User: The target is the pyrroloquinoline quinone biosynthesis peptide chaperone PqqD from Chloroflexota.

Target: MTYAEEVPHRLAGLIWREVDDGTVIVSPTAGKIRVLNQIGSTIWELVDGTRSVTAIEAQLVATFKDVPRDRISQDLQAFLTDLTERGLVTWA

Starting binder: MKKYVLYVKMFKKFFENVLKIIVGAQKGGILNKPVEVEILKSESDFIEFAIESTSEKIAKKIEKVIRELMAKKGSPVKLRLEEVN

Predicted complex (target, then binder):
């Protein structure tokens, strides 16, 4: 089993909403808000507990054709790590 | 690792404009280091908050656009950008 087959999902009960082409997430930590750009917002929507990391990466590659796959892979890993550390994403 | 913290005090009704500015300032990539907003004080009319990023370029752009917008609106704002370790 590899990390590529793991399924991340947004923490239950989080509040978020769209702001322009980005997303604003209310952190479980009081008074903290995380602001995502367009690509981060796209990842956030895909992290719904139904897709492995590999599936999410494939969707991002299909969506953001101007970005090299290696960069998408690196950025996705760092993004998921950051959200996990901040308590916004869990892994089932 | 360097962090850049922009402290803001403004009328609360303009907070939504700041969220839009932060979204716009992050154009160009997933890994623009995360921008986080911490609410420091929220009163009936005013809000005080800190915008944290690891990119000086993004922090300075956010500051510039906020200052320009508040000047255009004729609204008071306090802004202070600090570098922290």
């Amino acid at each position: 089993m590899t990390y590529a087959e793991e399924v991340p999902h947004r923490l239950a009960g989080l509040i978020w909403r769209e702001v322009d082409d980005g997303t604003v997430i209310v952190s479980p930590t009081a008074g903290k808000i995380r602001v995502l750009n367009q690509i981060g917002s796209t990842i956030w929507e895909l992290v719904d507990g139904t897709r492995s990391v590999t599936a999410i990466e494939a969707q991002l590659v299909a969506t953001f054709k101007d970005v090299p796959r290696d960069r998408i892979s690196q950025d996705l890993q760092a993004f998921l790590t950051d959200l996990t550390e901040r308590g916004l994403v869990t892994w089932a | 690792m360097k962090k850049y913290v922009l402290y803001v005090k403004m009328f609360k009704k303009f907070f939504e404009n700041v969220l839009k500015i932060i979204v716009g300032a992050q154009k160009g990539g997933i890994l623009n280091k995360p921008v986080e907003v911490e609410i420091l004080k929220s009163e009936s009319d005013f809000i005080e908050f800190a915008i944290e990023s690891t990119s000086e370029k993004i922090a300075k752009k956010i500051e510039k656009v906020i200052r320009e917008l508040m000047a255009k609106k004729g609204s008071p704002v306090k802004l202070r950008l600090e570098e922290v370790n």

All structures and binding effects here are computed predictions, not measurements.

What do the binder mutations Ile30Phe and Asn32Ser do?

Reply: In the binder's loop, Ile30 touches target Ile39, Ile43, Asp75 and Phe79; Asn32 has no steady partner. The mutant outperforms in silico, becoming the best design so far. Phe30 reaches target Phe64, Val67 and Ile72, while binder Leu31 takes up target Ile39 and Ile43. Ser32 makes only glancing contact, so fuller hydrophobic coverage may explain the gain, though neither mutation is isolated.

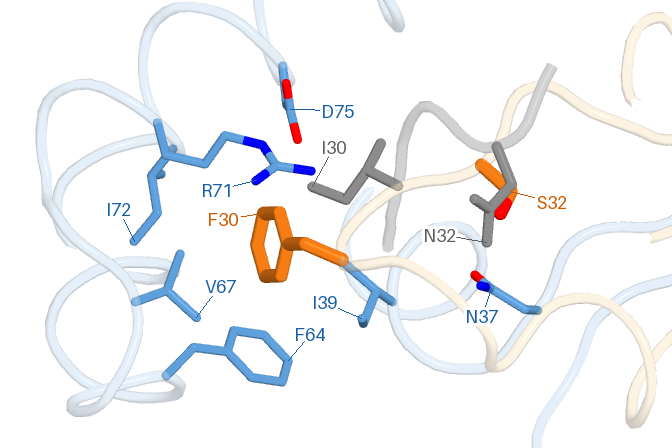
Ile30Phe and Asn32Ser (old gray, new orange) near target Asn37, Phe64 and Val67 (blue). Only one of the repeated predictions is pictured each time, with dashes for its possible hydrogen bonds; the text follows the consensus of the predictions, so the two can differ.

User: From there, Gln26Asn and Gly29Pro?

Reply: Helix residue Gln26 hydrogen-bonds to target Val35's backbone; loop residue Gly29 grazes target Asn37 and Ile39. The pair is predicted to weaken binding. Asn26 loses that bond, probably being too short, and proline adds little contact.

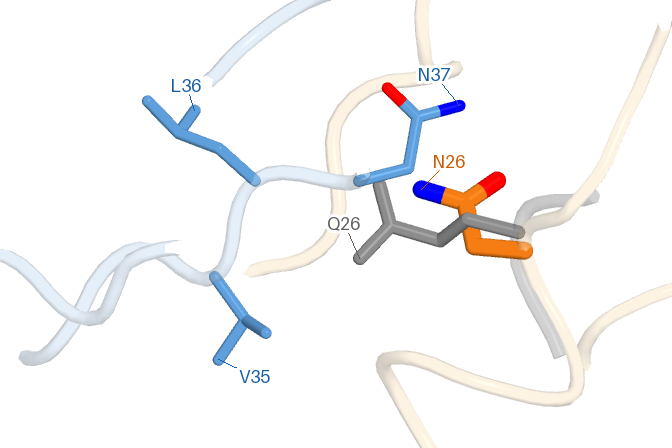
Gln26Asn beside target Val35 and Asn37.

User: Lys20Arg and Val37Phe?

Reply: Helix residue Lys20 meets target Val19 and Asp20; strand residue Val37 pairs backbones with target Ile33. This mutant is far inferior by the score. Arg20 gains a salt bridge and Phe37 reaches target Val35, but binder Phe15 loses target Ile33, suggesting crowding.

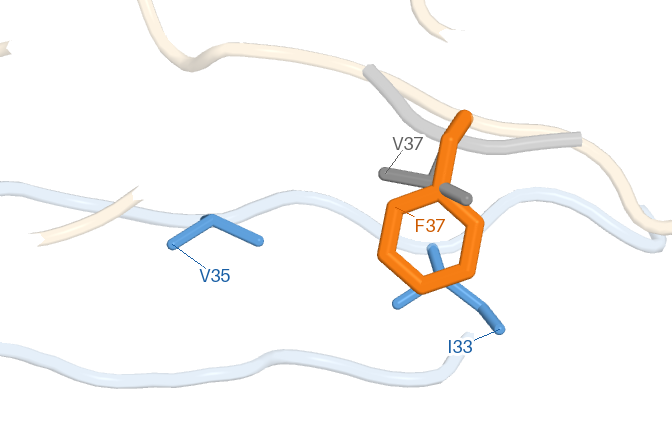
Val37Phe beside target Ile33 and Val35.

User: Leu19Lys and Glu38Asp?

Reply: Leu19, on the helix, touches target Val24; Glu38, on the strand, salt-bridges target Lys32. Affinity is expected to fall. Both contacts persist, but lysine's charge may suit the nonpolar patch poorly.

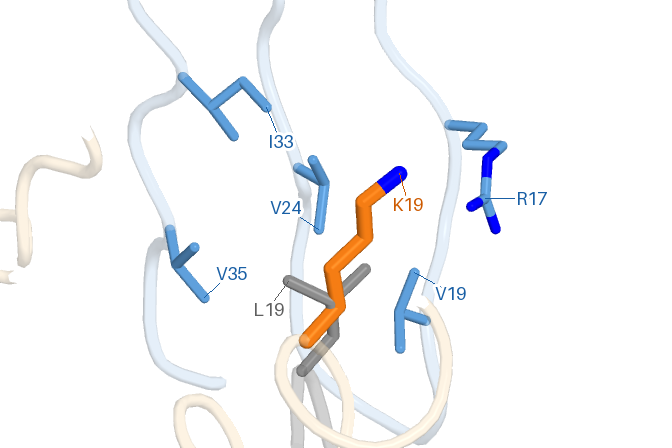
Leu19Lys near target Arg17 and Val24.

User: Lys20Phe and Val23Phe?

Reply: Both helix residues rest against target Val19. The mutant underperforms badly in silico. Phe23 spreads onto target Asp21, Val24 and Val35, but Phe20 lacks steady contact and binder Glu16 loses its salt bridge. The added bulk may displace the helix.

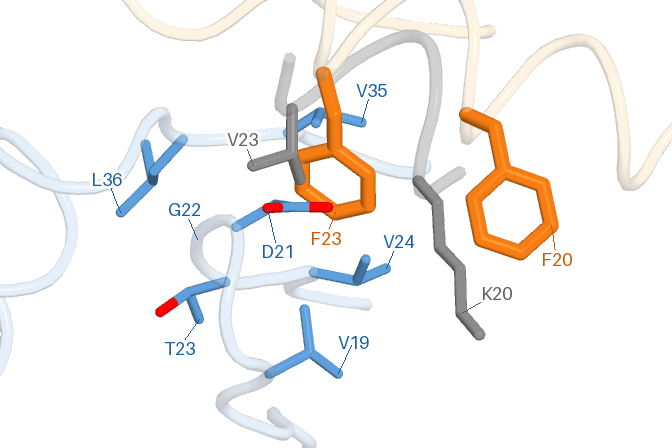
Lys20Phe and Val23Phe with target Val19, Asp21 and Val24.

User: Leu19Val and Val37Tyr?

Reply: The originals touch target Val24 and Ile33, respectively. Predicted binding weakens. The new valine shifts to target Val19, and Tyr37 adds target Val35. Binder Phe15 and Ile39 lose target Ile33, again suggesting an intrusive ring.

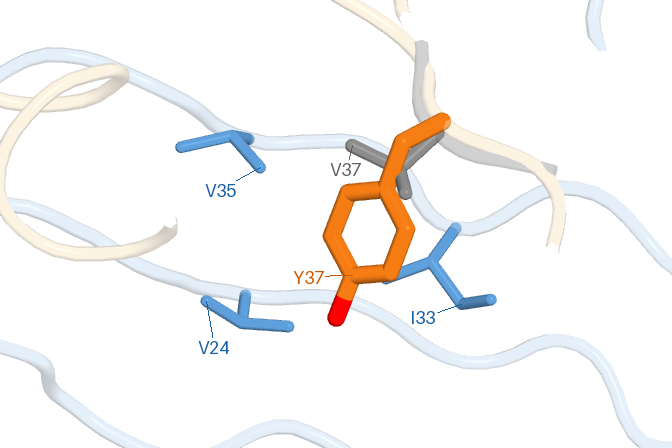
Val37Tyr near target Val24, Ile33 and Val35.

User: Glu16Ser and Phe30Tyr?

Reply: Helix residue Glu16 salt-bridges target Arg17; Phe30 occupies the patch around target Phe64. The mutant is inferior by the score. The bridge disappears, and Tyr30 moves toward target Arg71, perhaps because its hydroxyl resists burial.

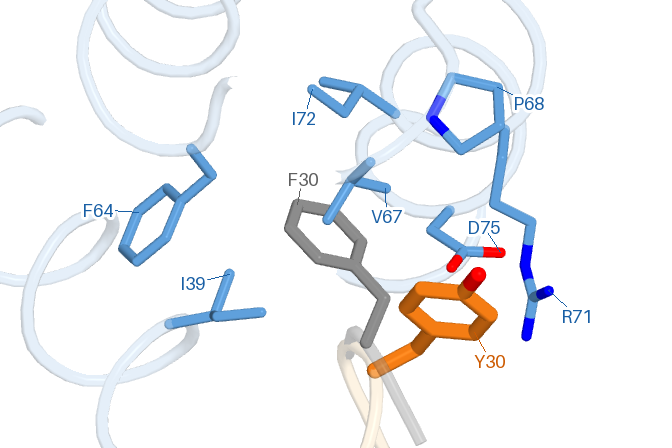
Phe30Tyr with target Phe64, Val67 and Arg71.

User: Lys20Thr and Glu36Met?

Reply: Lys20 contacts target Val19 and Asp20; strand residue Glu36 salt-bridges target Lys32, Arg34 and Arg86. Expected affinity drops sharply. Both replacements only skim the target, and its basic cluster probably needs the lost negative charge.

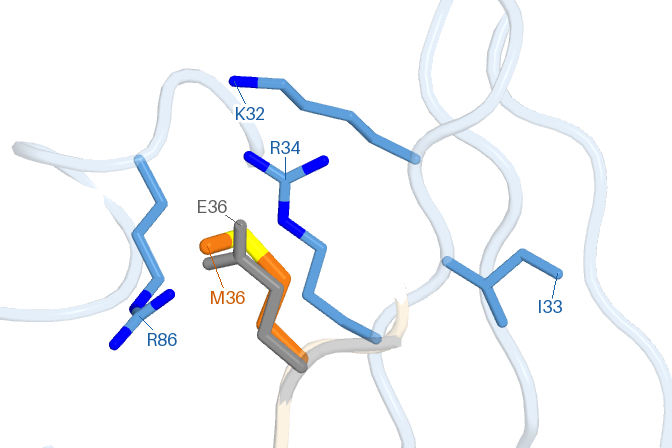
Glu36Met near target Lys32, Arg34 and Arg86.

User: Lys20Thr with Val37Pro instead?

Reply: Lys20 lies against target Asp20, and Val37 hydrogen-bonds to target Ile33. Binding is predicted to weaken greatly. Thr20 hardly reaches, while proline, lacking an amide hydrogen, loses the backbone bond, likely loosening the strand pairing.

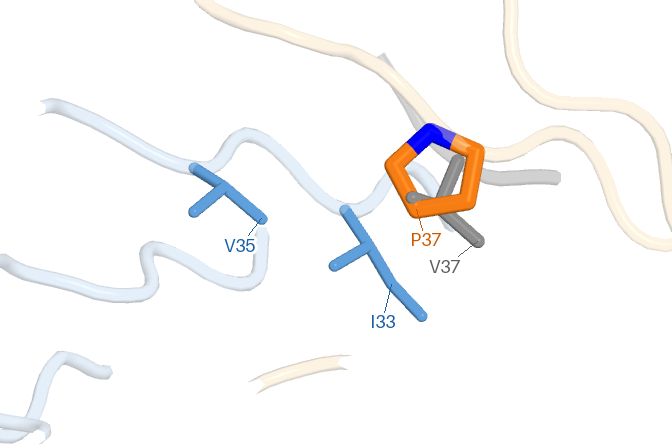
Val37Pro beside target Ile33 and Val35.

User: Pro34Ala and Glu36Asp?

Reply: Loop residue Pro34 nestles among target Arg34, Leu36, Phe79, Leu83 and Arg86; Glu36 bridges the basic cluster. The pair underperforms in silico. Ala34 retains only target Arg34, and Asp36 loses target Lys32. Both seem too small.

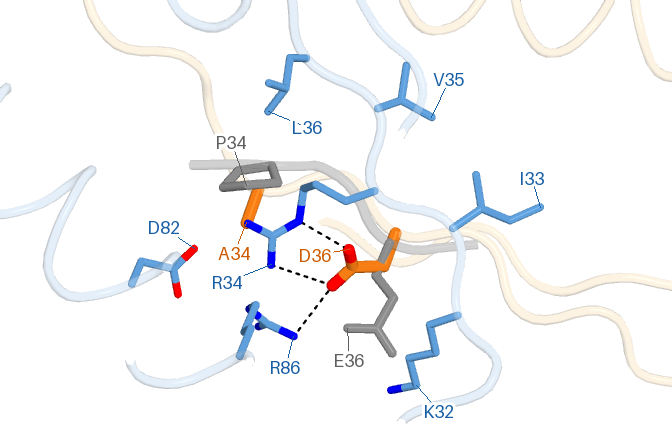
Pro34Ala and Glu36Asp near target Lys32, Arg34 and Arg86.

User: Glu36Asp with Glu38Ile?

Reply: Both glutamates salt-bridge target Lys32. These mutations are expected to reduce affinity. Ile38 still touches that lysine, but neither replacement pairs with its charge, a plausible cost.

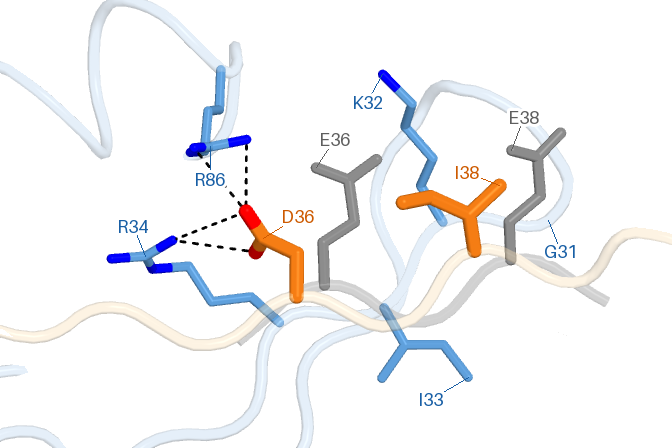
Glu36Asp and Glu38Ile near target Lys32 and Arg34.

User: Leu19Phe and Gln26Met?

Reply: Leu19 touches target Val24; Gln26 hydrogen-bonds to target Val35 and Asn37. This mutant is predicted to strengthen binding and becomes the best design so far. Phe19 covers target Val24, Ile33 and Val35, while Met26 lies along target Val35, Leu36 and Asn37. Together, the broader nonpolar contacts apparently outweigh the lost hydrogen bonds.

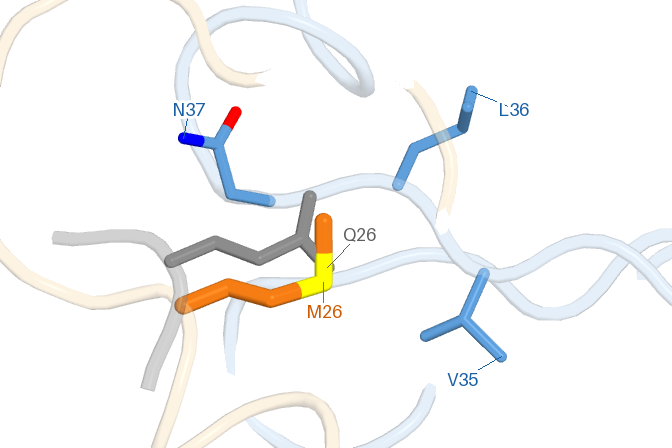
Gln26Met beside target Val35, Leu36 and Asn37.

User: Building on that, Ile22Leu and Gly29Ala?

Reply: Helix residue Ile22 meets target Val35; Gly29 has no steady partner. The mutant is much inferior by the score. Leu22 keeps the contact and Ala29's backbone bonds to target Asn37, so the contacts don't explain the drop.

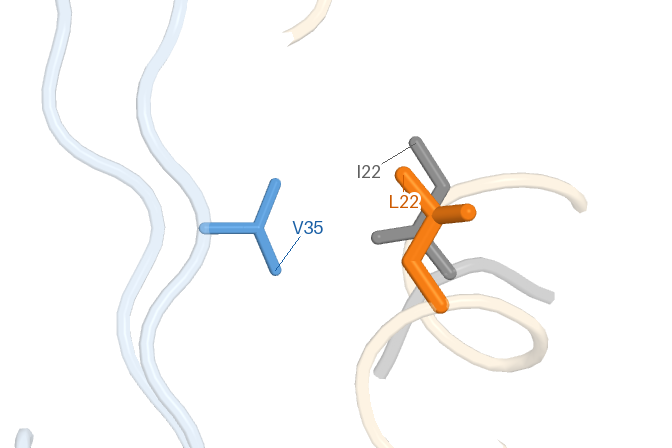
Ile22Leu beside target Val35.

User: Phe19Lys and Pro34Ala?

Reply: These cover the patches around target Val24 and Phe79, respectively. Predicted affinity declines. Both replacements touch less, and Lys19 approaches target Arg17, which probably repels it.

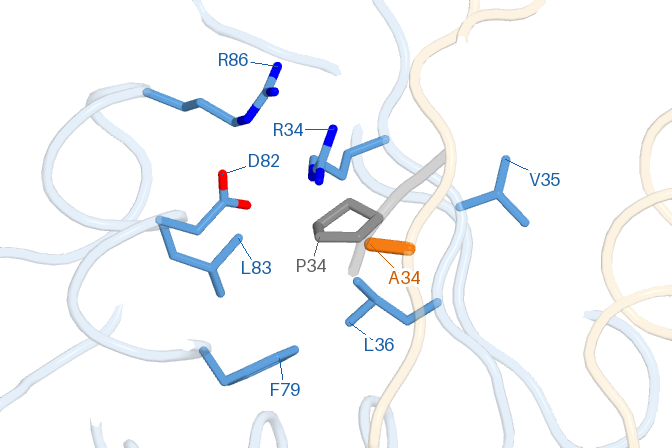
Pro34Ala with target Arg34, Phe79 and Leu83.

User: Lys33Glu and Val37Leu?

Reply: Loop residue Lys33 brushes target Asp82; Val37 pairs with target Ile33. The mutant underperforms heavily in silico. Glu33 disengages, and although Leu37 keeps the backbone bond, binder Phe19 loses target Val35. Charge repulsion and crowding may both contribute.

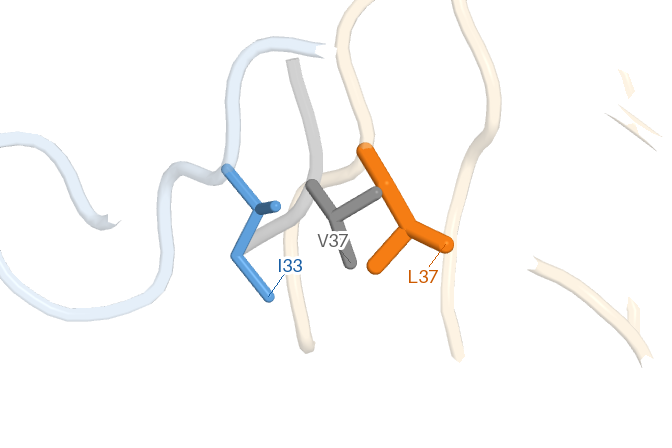
Val37Leu beside target Ile33.

User: Phe19Met and Phe30Met?

Reply: The rings span the patches around target Val24 and Phe64. Much weaker binding is predicted. Met19 keeps only target Val24, and Met30 only target Val67, suggesting that flexible chains cannot replace broad aromatic faces here.

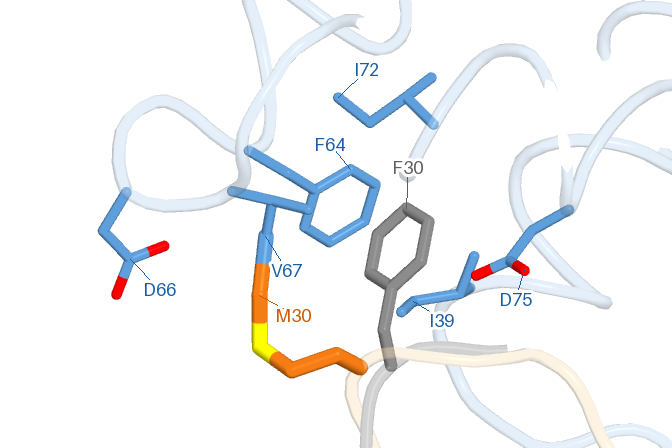
Phe30Met with target Phe64, Val67 and Ile72.

User: Leu31Glu and Glu36Asp?

Reply: Leu31 sits against target Ile39, Ile43, Asp75 and Phe79; Glu36 engages the basic cluster. The pair is inferior by the score. Glu31 trades its packing for a backbone bond to target Asn37, probably because burying charge is costly. Asp36 again misses target Lys32.

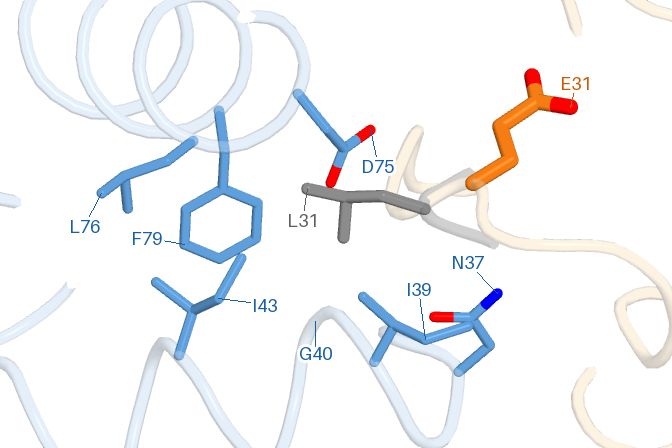
Leu31Glu with target Ile39, Ile43 and Phe79.

User: Glu16Ala and Met26Phe?

Reply: Glu16 pairs with target Arg17; Met26 lines target Val35, Leu36 and Asn37. The mutations are expected to reduce affinity. Phe26 adds no partners, while Ala16 and binder Lys27 lose their salt bridges, which may explain the decline.

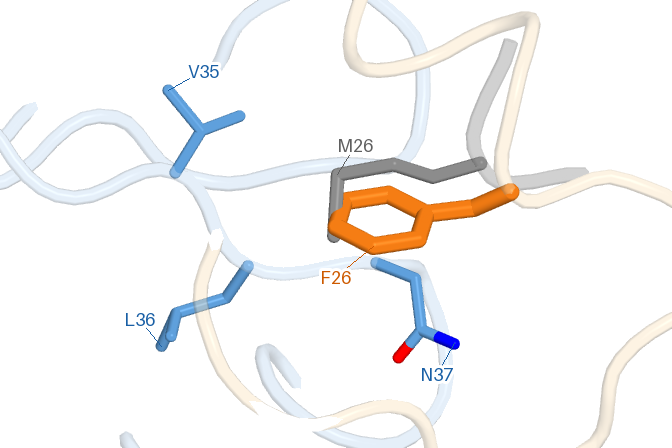
Met26Phe beside target Val35, Leu36 and Asn37.

User: Which design is best overall, and what does this target want?

Reply: The design carrying Leu19Phe, Gln26Met, Ile30Phe and Asn32Ser, which far outperforms the start in silico and has a confidently predicted interface.

Final binder: MKKYVLYVKMFKKFFENVFKIIVGAMKGGFLSKPVEVEILKSESDFIEFAIESTSEKIAKKIEKVIRELMAKKGSPVKLRLEEVN

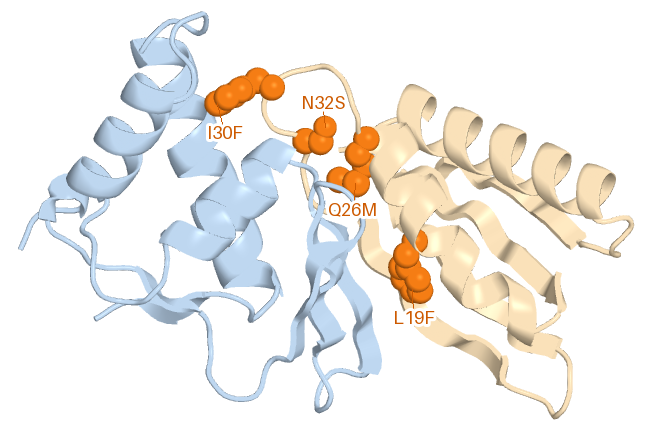
The final complex, with the target pale blue, the binder pale orange and mutated side chains as orange spheres.

Because mutations came in pairs, individual preferences are inferences. The predictions favor a binder strand whose Val35 and Val37 pair backbones with target Val35 and Ile33, flanked by hydrophobic side chains. On the binder's helix, that means aromatic Phe19, Ile22, compact Val23 and flexible Met26. In its loop, Phe30, Leu31 and Pro34 cover the surface around target Phe64, Ile43 and Phe79.

They also favor complementary charges: binder Glu16, Lys20 and Lys27 opposite target Arg17, Asp20 and Asp21, and Glu36, long enough to reach target Lys32 as well as Arg34 and Arg86.

In the binder, they disfavor proline or larger residues at 37, charge at 19 or 31, tyrosine or methionine at 30, alanine at 34, and shortening or neutralizing Glu36.